# Mutations in a minibinder designed against a WYL domain-containing protein

## The starting design

The starting design was a 93-residue, three-helix minibinder directed at a WYL domain-containing protein from Eubacteriales. All structures and effects described here came from computation, and none was measured experimentally.

Target sequence: MQSQGNIRVVEMLRYLYQHTDENHTATVTDITAYLKERGIQAVRQTVYADLNALITAGFDIVIVKSTQNQYFMGNRLFEYPELKMLADAVASSKIISAKKSEALVQKLGCLTSIHQAEQLKGLASLSSRVKPGNEKVYYIIDSIHSAIF

Starting design: QSAASSKEQLRLAILQIQFALGMSFYFEQAKAQGRPIDKEEIEELIQLLEAFIEALKQLEESSKNERMRERFRRLIQILRGFIEFLRRLLEAQ

Folding the sequences together gives this model.
């Protein structure tokens, strides 16, 4: 029971983190269906209790009040504009191969929702037409390492 | 070791859990795309999460505020579940 409850909460966090943002919300119905797809049975009352427990623990899960409440992951480690700036710099670099740039942008996209990650990938592709100087690469790499650690 | 220090450490732990969530999707996407998963990266993430658990245990033990102790306990439970998830991902290789 405790092991199953711990896995349930982790999967709920993964769902909210990956599939929700300010413009893409989830209901308890959506979360319950996701858990069922992952082989986890949970009644709606349990999912409500888990959401409240996560909010109490300090996760920034935003409630959009409605006839059926909607939830999304609010605050993240990196804000979208920060991720965009980093992705643009990687995509514009002359010293990073196209293959390596794509891999790095994909990693950056994992730090936000899939919706913002897709937007980020499109913007980075447009930015590849601008070629900044080499010193920007070192600044950006240092910024990534500082933000992660 | 003040209450302000404990509150800041709680906030940092939440943000680091969010980073771990992002990395778990990176690993899962690599697997879905048939790319090799770097087992050493997963093991390093597990070690990081174990260090967070240890820090949170010490904060829980030193906290006089029962509400803060309960928050630390819940985060510890979440981190243990996440480590279990990552270990299962390693075994699936």

Binder helices 1 and 3 formed most of the interface. Binder I14, I17, L75 and I78 gathered around F59 in a target loop, while binder L21 and F25 lay against the target helix bearing R14 and Y17. Binder Q18 hydrogen-bonded to the backbone of target N75 and L77, and binder E41, on helix 2, formed a salt bridge with target K107.

Each mutant was made from, and compared with, the best design up to that point, called the template. Mutation names refer to binder positions.

## S24N and E41F

Binder S24 hydrogen-bonded to target R14, and binder E41 paired with target K107. With both replaced, the mutant was expected to be a weaker binder and was set aside. It could not be placed reliably on the target. Phenylalanine cannot form a salt bridge, which may have mattered, but the two mutations were not separated.

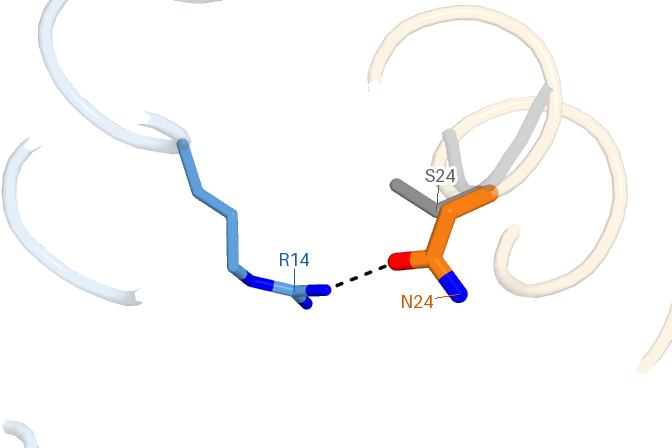
S24N is shown near target R14, with the old side chain in gray, the new one in orange and target residues in blue. Throughout, dashed lines are the polar contacts of just the one model drawn; a bond that most other predictions lack is treated as absent in the text.

## L15Q, F19I and E28T

On helix 1, L15 touched target L77, F19 lay against target L77, L111 and I148, and E28 formed salt bridges with target R14 and R38. Predicted binding was about unchanged, and the template was retained. Binder Q15 still met target L77, I19 kept target L77 and I148, and T28 only grazed target R14. Binder Q18 gained contact with target R76. The E28 salt bridges therefore appeared dispensable, at least in this combination.

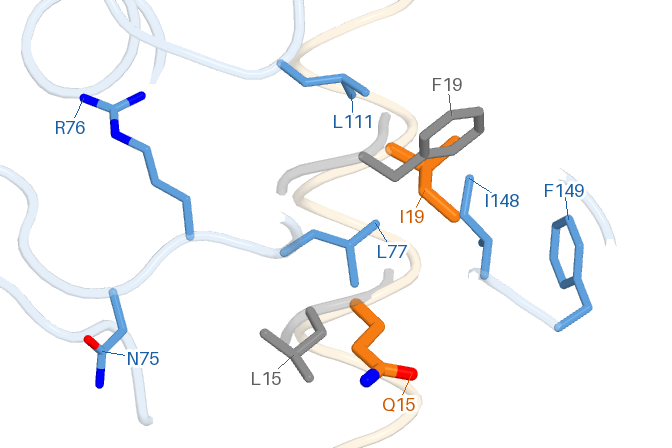
F19I and L15Q are shown with target N75, R76, L77, L111, I148 and F149.

## L10A

L10, on binder helix 1, made only glancing contact with target A57. The alanine mutant was expected to bind more weakly and was dropped. No dependable model of the complex emerged. So light a contact did not explain the loss, and the leucine may instead have supported the binder's own fold.

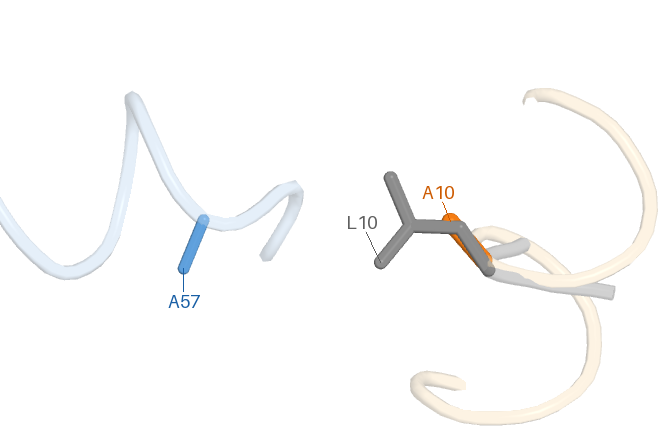
L10A is shown beside target A57.

## A92T

A92 sat at the end of binder helix 3, without persistent target contact. Threonine left the expected binding strength much the same and was not adopted. It also stayed clear of the target, consistent with a position outside the interface, although binder F19 lost its contact with target L111.

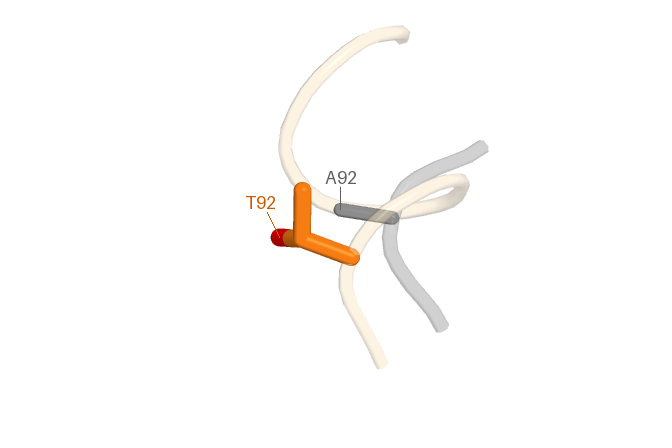
A92T is shown with no target residue close enough to be drawn.

## F19Y

Binder F19 rested on a nonpolar patch formed by target L77, L111 and I148. The tyrosine mutant was expected to be a stronger binder and became the template. Tyrosine keeps the aromatic ring and adds a hydroxyl, but Y19 held no consistent target contact in this model, so the contacts did not account for the gain.

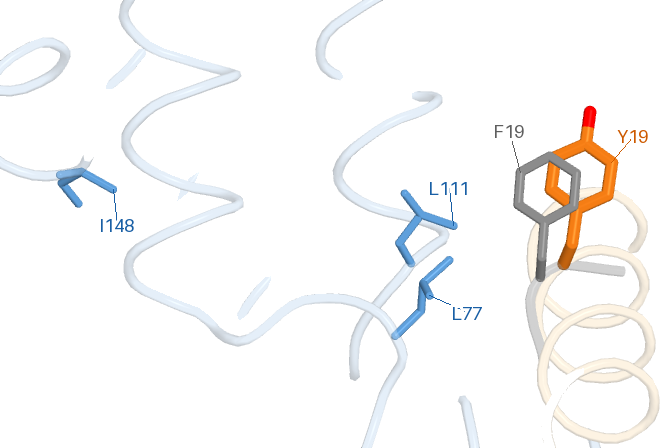
F19Y is shown with target L77, L111 and I148.

## L21F, Y26W and Q29Y

These mutations enlarged three side chains on helix 1. L21 lay against target L13, R14 and Y17, Y26 against target K107 and C110, and Q29 just reached target C110. A far weaker binder was predicted, and the mutant was rejected. Its position on the target was uncertain. The added aromatic bulk may have crowded the interface, though no single mutation could be blamed.

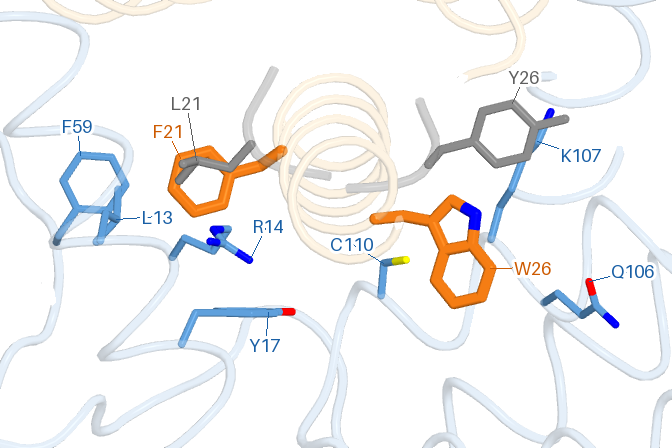
L21F and Y26W are shown with target L13, R14, Y17, F59, Q106, K107 and C110.

## Y26F and R35P

Binder Y26 covered target K107 and C110, and R35, in a binder loop, brushed target Q106. This mutant was expected to bind much more weakly than the template and was discarded. No reliable binding arrangement was found. Proline restricts the backbone and could have distorted the loop, but this mutant alone could not distinguish the two changes.

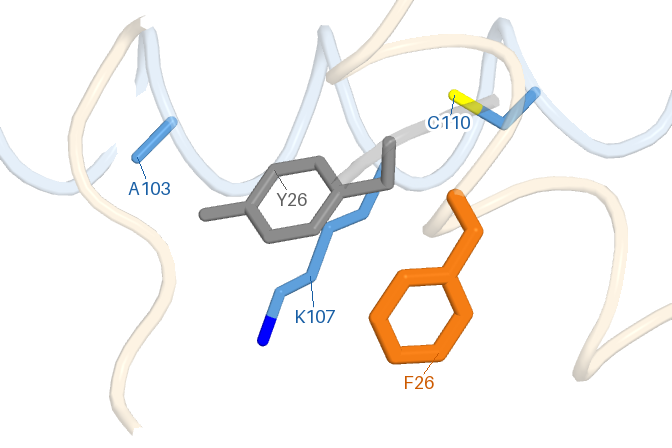
Y26F is shown with target A103, K107 and C110, the mutant having been laid onto the earlier design's pose.

## G81V

G81, on binder helix 3, faced target N6, I7 and V10 but scarcely reached them. Valine gave what was expected to be a stronger binder, and the mutation was carried forward. V81 packed against target Q2, N6 and V10, probably filling space that glycine had left empty. The gain came even though binder E84 lost a hydrogen bond to target S3, and both E84 and R88 of the binder lost contact with target I7.

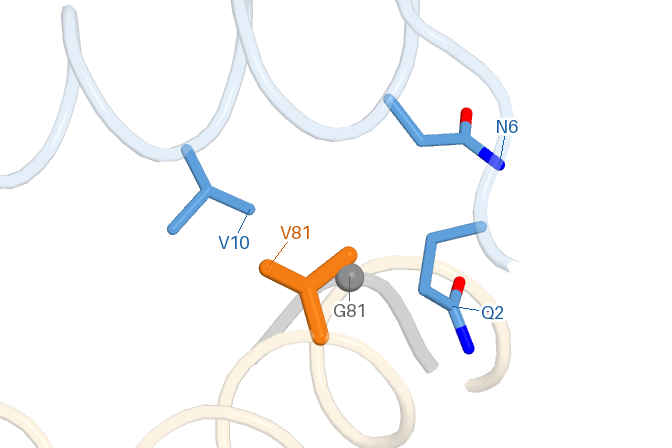
G81V is shown with target Q2, N6 and V10.

## L75N

Binder L75, on helix 3, belonged to the nonpolar cluster around target F59. Expected binding weakened with asparagine, so leucine stayed. N75 of the binder hydrogen-bonded to the backbone of target A57 but no longer packed against F59. The new polar bond apparently did not repay the loss of hydrophobic cover over the ring.

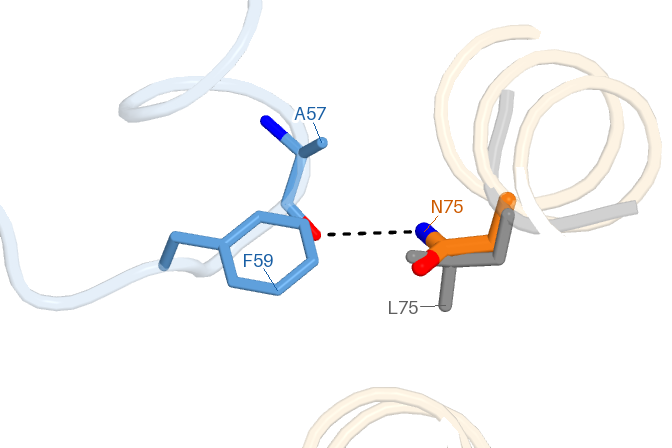
L75N is shown with target A57 and F59.

## I14A and L48F

I14, on helix 1, sat against target G58 and F59, while L48, on helix 2, touched target F149. The double mutant was expected to be a stronger binder and replaced the template. A14 still contacted the same target residues, whereas F48 had no lasting target contact.

Binder L10, L15 and Q18 gained packing on target A57, R76 and F59, respectively. Hydrogen bonds from binder S24 to target R14 and from binder R71 to the target T56 backbone were lost. The smaller alanine may have let helix 1 settle closer to the target loop, although it was not tested alone.

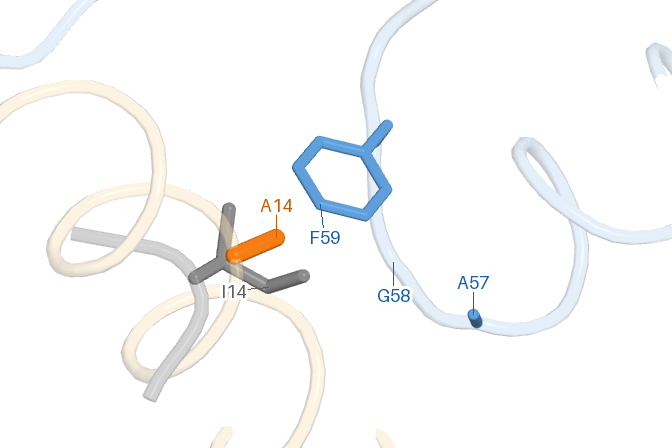
I14A is shown with target A57, G58 and F59.

## R71G and R74L

On binder helix 3, R71 touched target T56 and R74 touched target A57. Replacing both arginines was expected to strengthen binding, and both mutations were kept. G71 hardly reached target A57, but L74 packed against target A53, L54 and A57, and binder I78 gained target L13. Binder Q18, Y19 and F85 lost contacts with target F59, L111 and R14, respectively. Leucine plausibly suited this nonpolar patch better than a charged side chain, though the credit belonged to the pair.

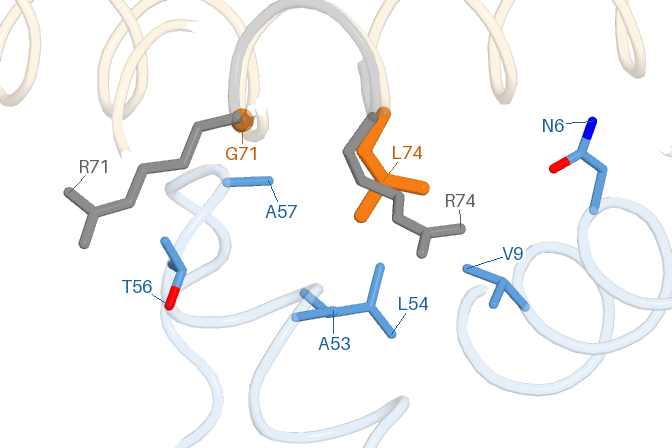
R74L and R71G are shown with target N6, V9, A53, L54, T56 and A57.

## L21T and G71F

Binder L21 spanned target L13, R14 and Y17, and binder G71 lay at the fringe of target A57. The mutant was expected to be a far weaker binder and was not pursued.

T21 no longer reached target L13, and F71 packed against target T56 and A57. Binder F25 lost target R14 and Y17, and the backbone hydrogen bond made by binder Q18 moved from target N75 to L111. New contacts joined the binder A14 backbone to target Y17 and binder M23 to target K107. Helix 1 seemed to have shifted unfavorably, whether from the short, polar threonine, the bulky phenylalanine or both.

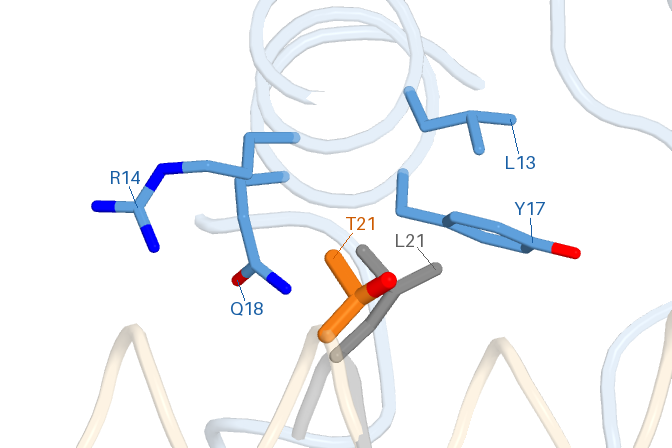
L21T is shown with target L13, R14, Y17 and Q18.

## Q33E

Q33, on binder helix 1, had hydrogen-bonded to target Q106 in the starting design but had no stable contact in the current template. Glutamate made no appreciable difference to predicted binding and was not kept. E33 only skimmed target Q106, suggesting that the new charge had no close partner.

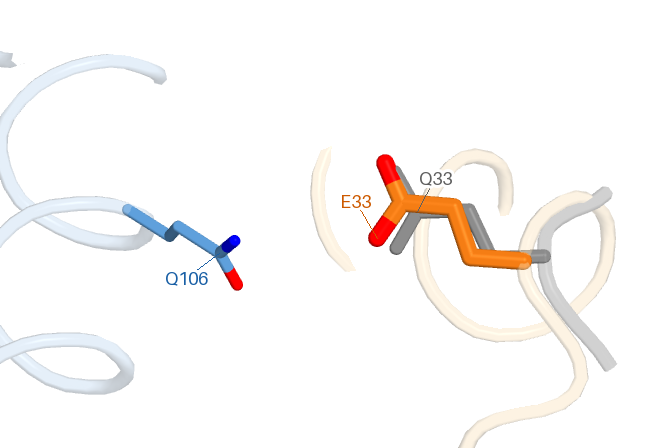
Q33E is shown beside target Q106.

## F48L

This mutation restored the original leucine on binder helix 2, where F48 made no sustained target contact. The mutant was expected to bind about as well as the template, which kept F48. L48 likewise stayed off the target. This indifference suggested that I14A had supplied the earlier gain from I14A and L48F.

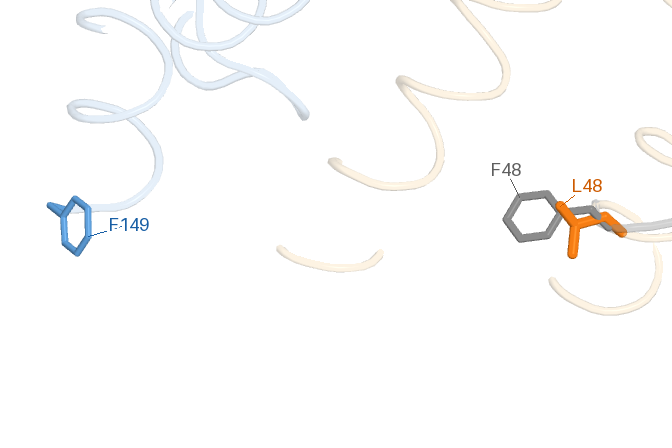
F48L is shown near target F149.

## Y26Q and R80L

Binder Y26 lay across target K107 and C110, while R80, on helix 3, had no regular target contact. A weaker binder was expected from this pair, and the template stood. Q26 kept target K107 but lost C110, and L80 remained away from the target. The salt bridge from binder E41 to target K107 disappeared, although binder Q18 and Y19 regained target F59 and L111. Loss of the ring at position 26 was a plausible cause, but an effect of R80L could not be excluded.

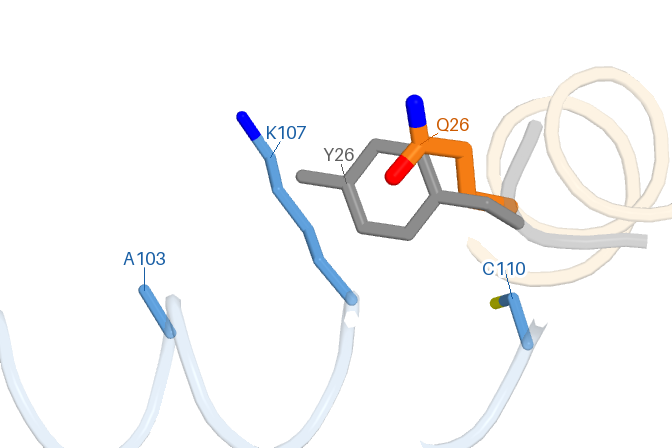
Y26Q is shown with target A103, K107 and C110.

## Y26F

Here the hydroxyl of binder Y26, whose side chain touched target K107 and C110, was removed with no accompanying mutation. The expected binding strength was essentially unaltered, and tyrosine was retained. F26 preserved both contacts, implying that the ring mattered more than the hydroxyl. This also pointed to R35P as the likelier cause of the earlier large loss, although the templates differed.

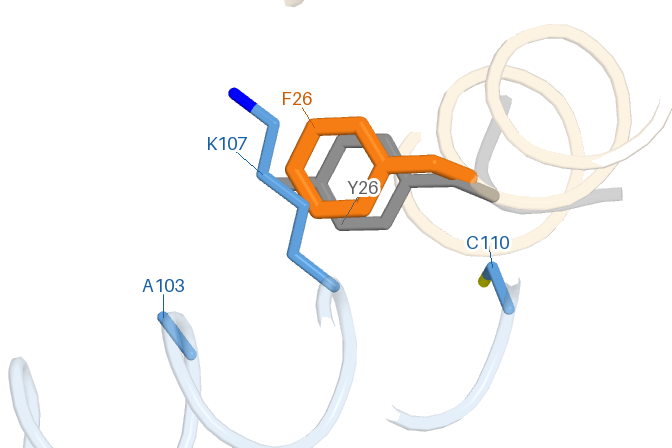
Y26F is shown with target A103, K107 and C110.

## Q16K, L21M and F85Y

Binder L21 packed against target L13, R14 and Y17, whereas Q16 on helix 1 and F85 on helix 3 lacked consistent target contacts. The triple mutant was expected to be a stronger binder, and all three mutations were adopted.

K16 stayed off the target, M21 kept the leucine's contacts, and Y85 hydrogen-bonded to target E11. Binder Q18 gained target F59, and binder Y19 and M23 gained target L111. The tyrosine hydroxyl suited the target carboxylate, and flexible methionine may have eased packing, but their contributions were not isolated.

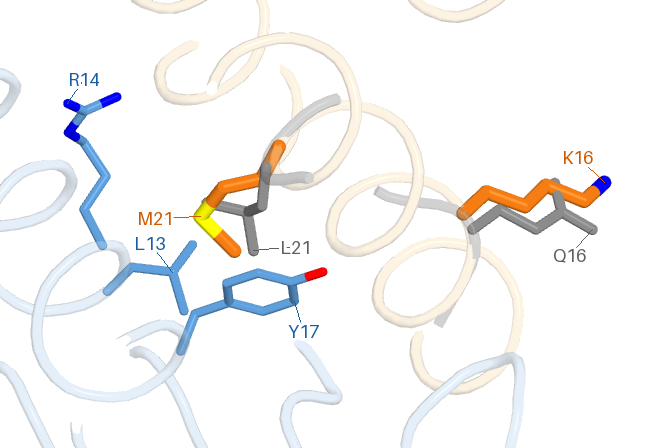
L21M and Q16K are shown with target L13, R14 and Y17.

## The final design

The best design carried I14A, Q16K, F19Y, L21M, L48F, R71G, R74L, G81V and F85Y. It was expected to be a far stronger binder than the starting design, and its interface was modelled with confidence.

Final design: QSAASSKEQLRLAALKIQYAMGMSFYFEQAKAQGRPIDKEEIEELIQFLEAFIEALKQLEESSKNERMREGFRLLIQILRVFIEYLRRLLEAQ

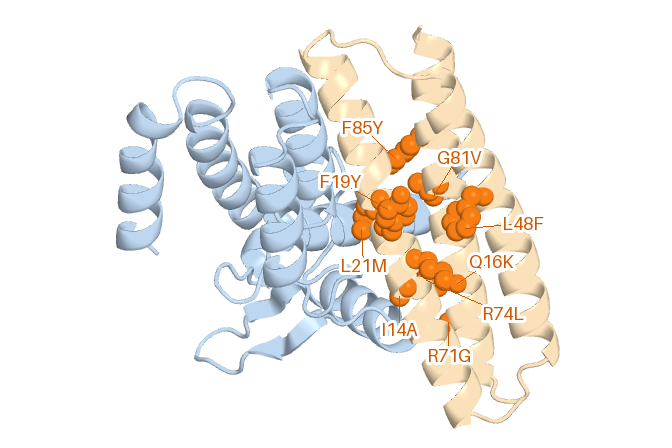
The final complex is shown with the target in pale blue, the binder in pale orange and the side chains that differ from the start as orange spheres.

## What the predictions favored

The predictions favored close nonpolar packing by binder helices 1 and 3. Around target F59, this meant a small residue at binder position 14 and aliphatic residues at 17, 75 and 78. Leucine at 74 matched target A53, L54 and A57, and valine at 81 was preferred to glycine beside target N6 and V10. Target L13, R14 and Y17 accepted leucine or methionine at binder position 21, with F25 alongside. Target K107 and C110 accepted tyrosine or phenylalanine at binder position 26, and tyrosine was preferred to phenylalanine at 19, near target L77 and L111.

The favored design also had polar links from binder Q18 to the target N75 backbone, from binder E41 to target K107 and from binder Y85 to target E11. Binder positions 33, 48 and 92 were indifferent to the changes tried.

The clearest changes to avoid were shortening binder L10 and making binder L75 polar. On the less certain evidence of combined mutations, the predictions also disfavored proline at binder position 35, threonine or phenylalanine at 21, glutamine or tryptophan at 26, phenylalanine at 71, and removal of the charge at 41.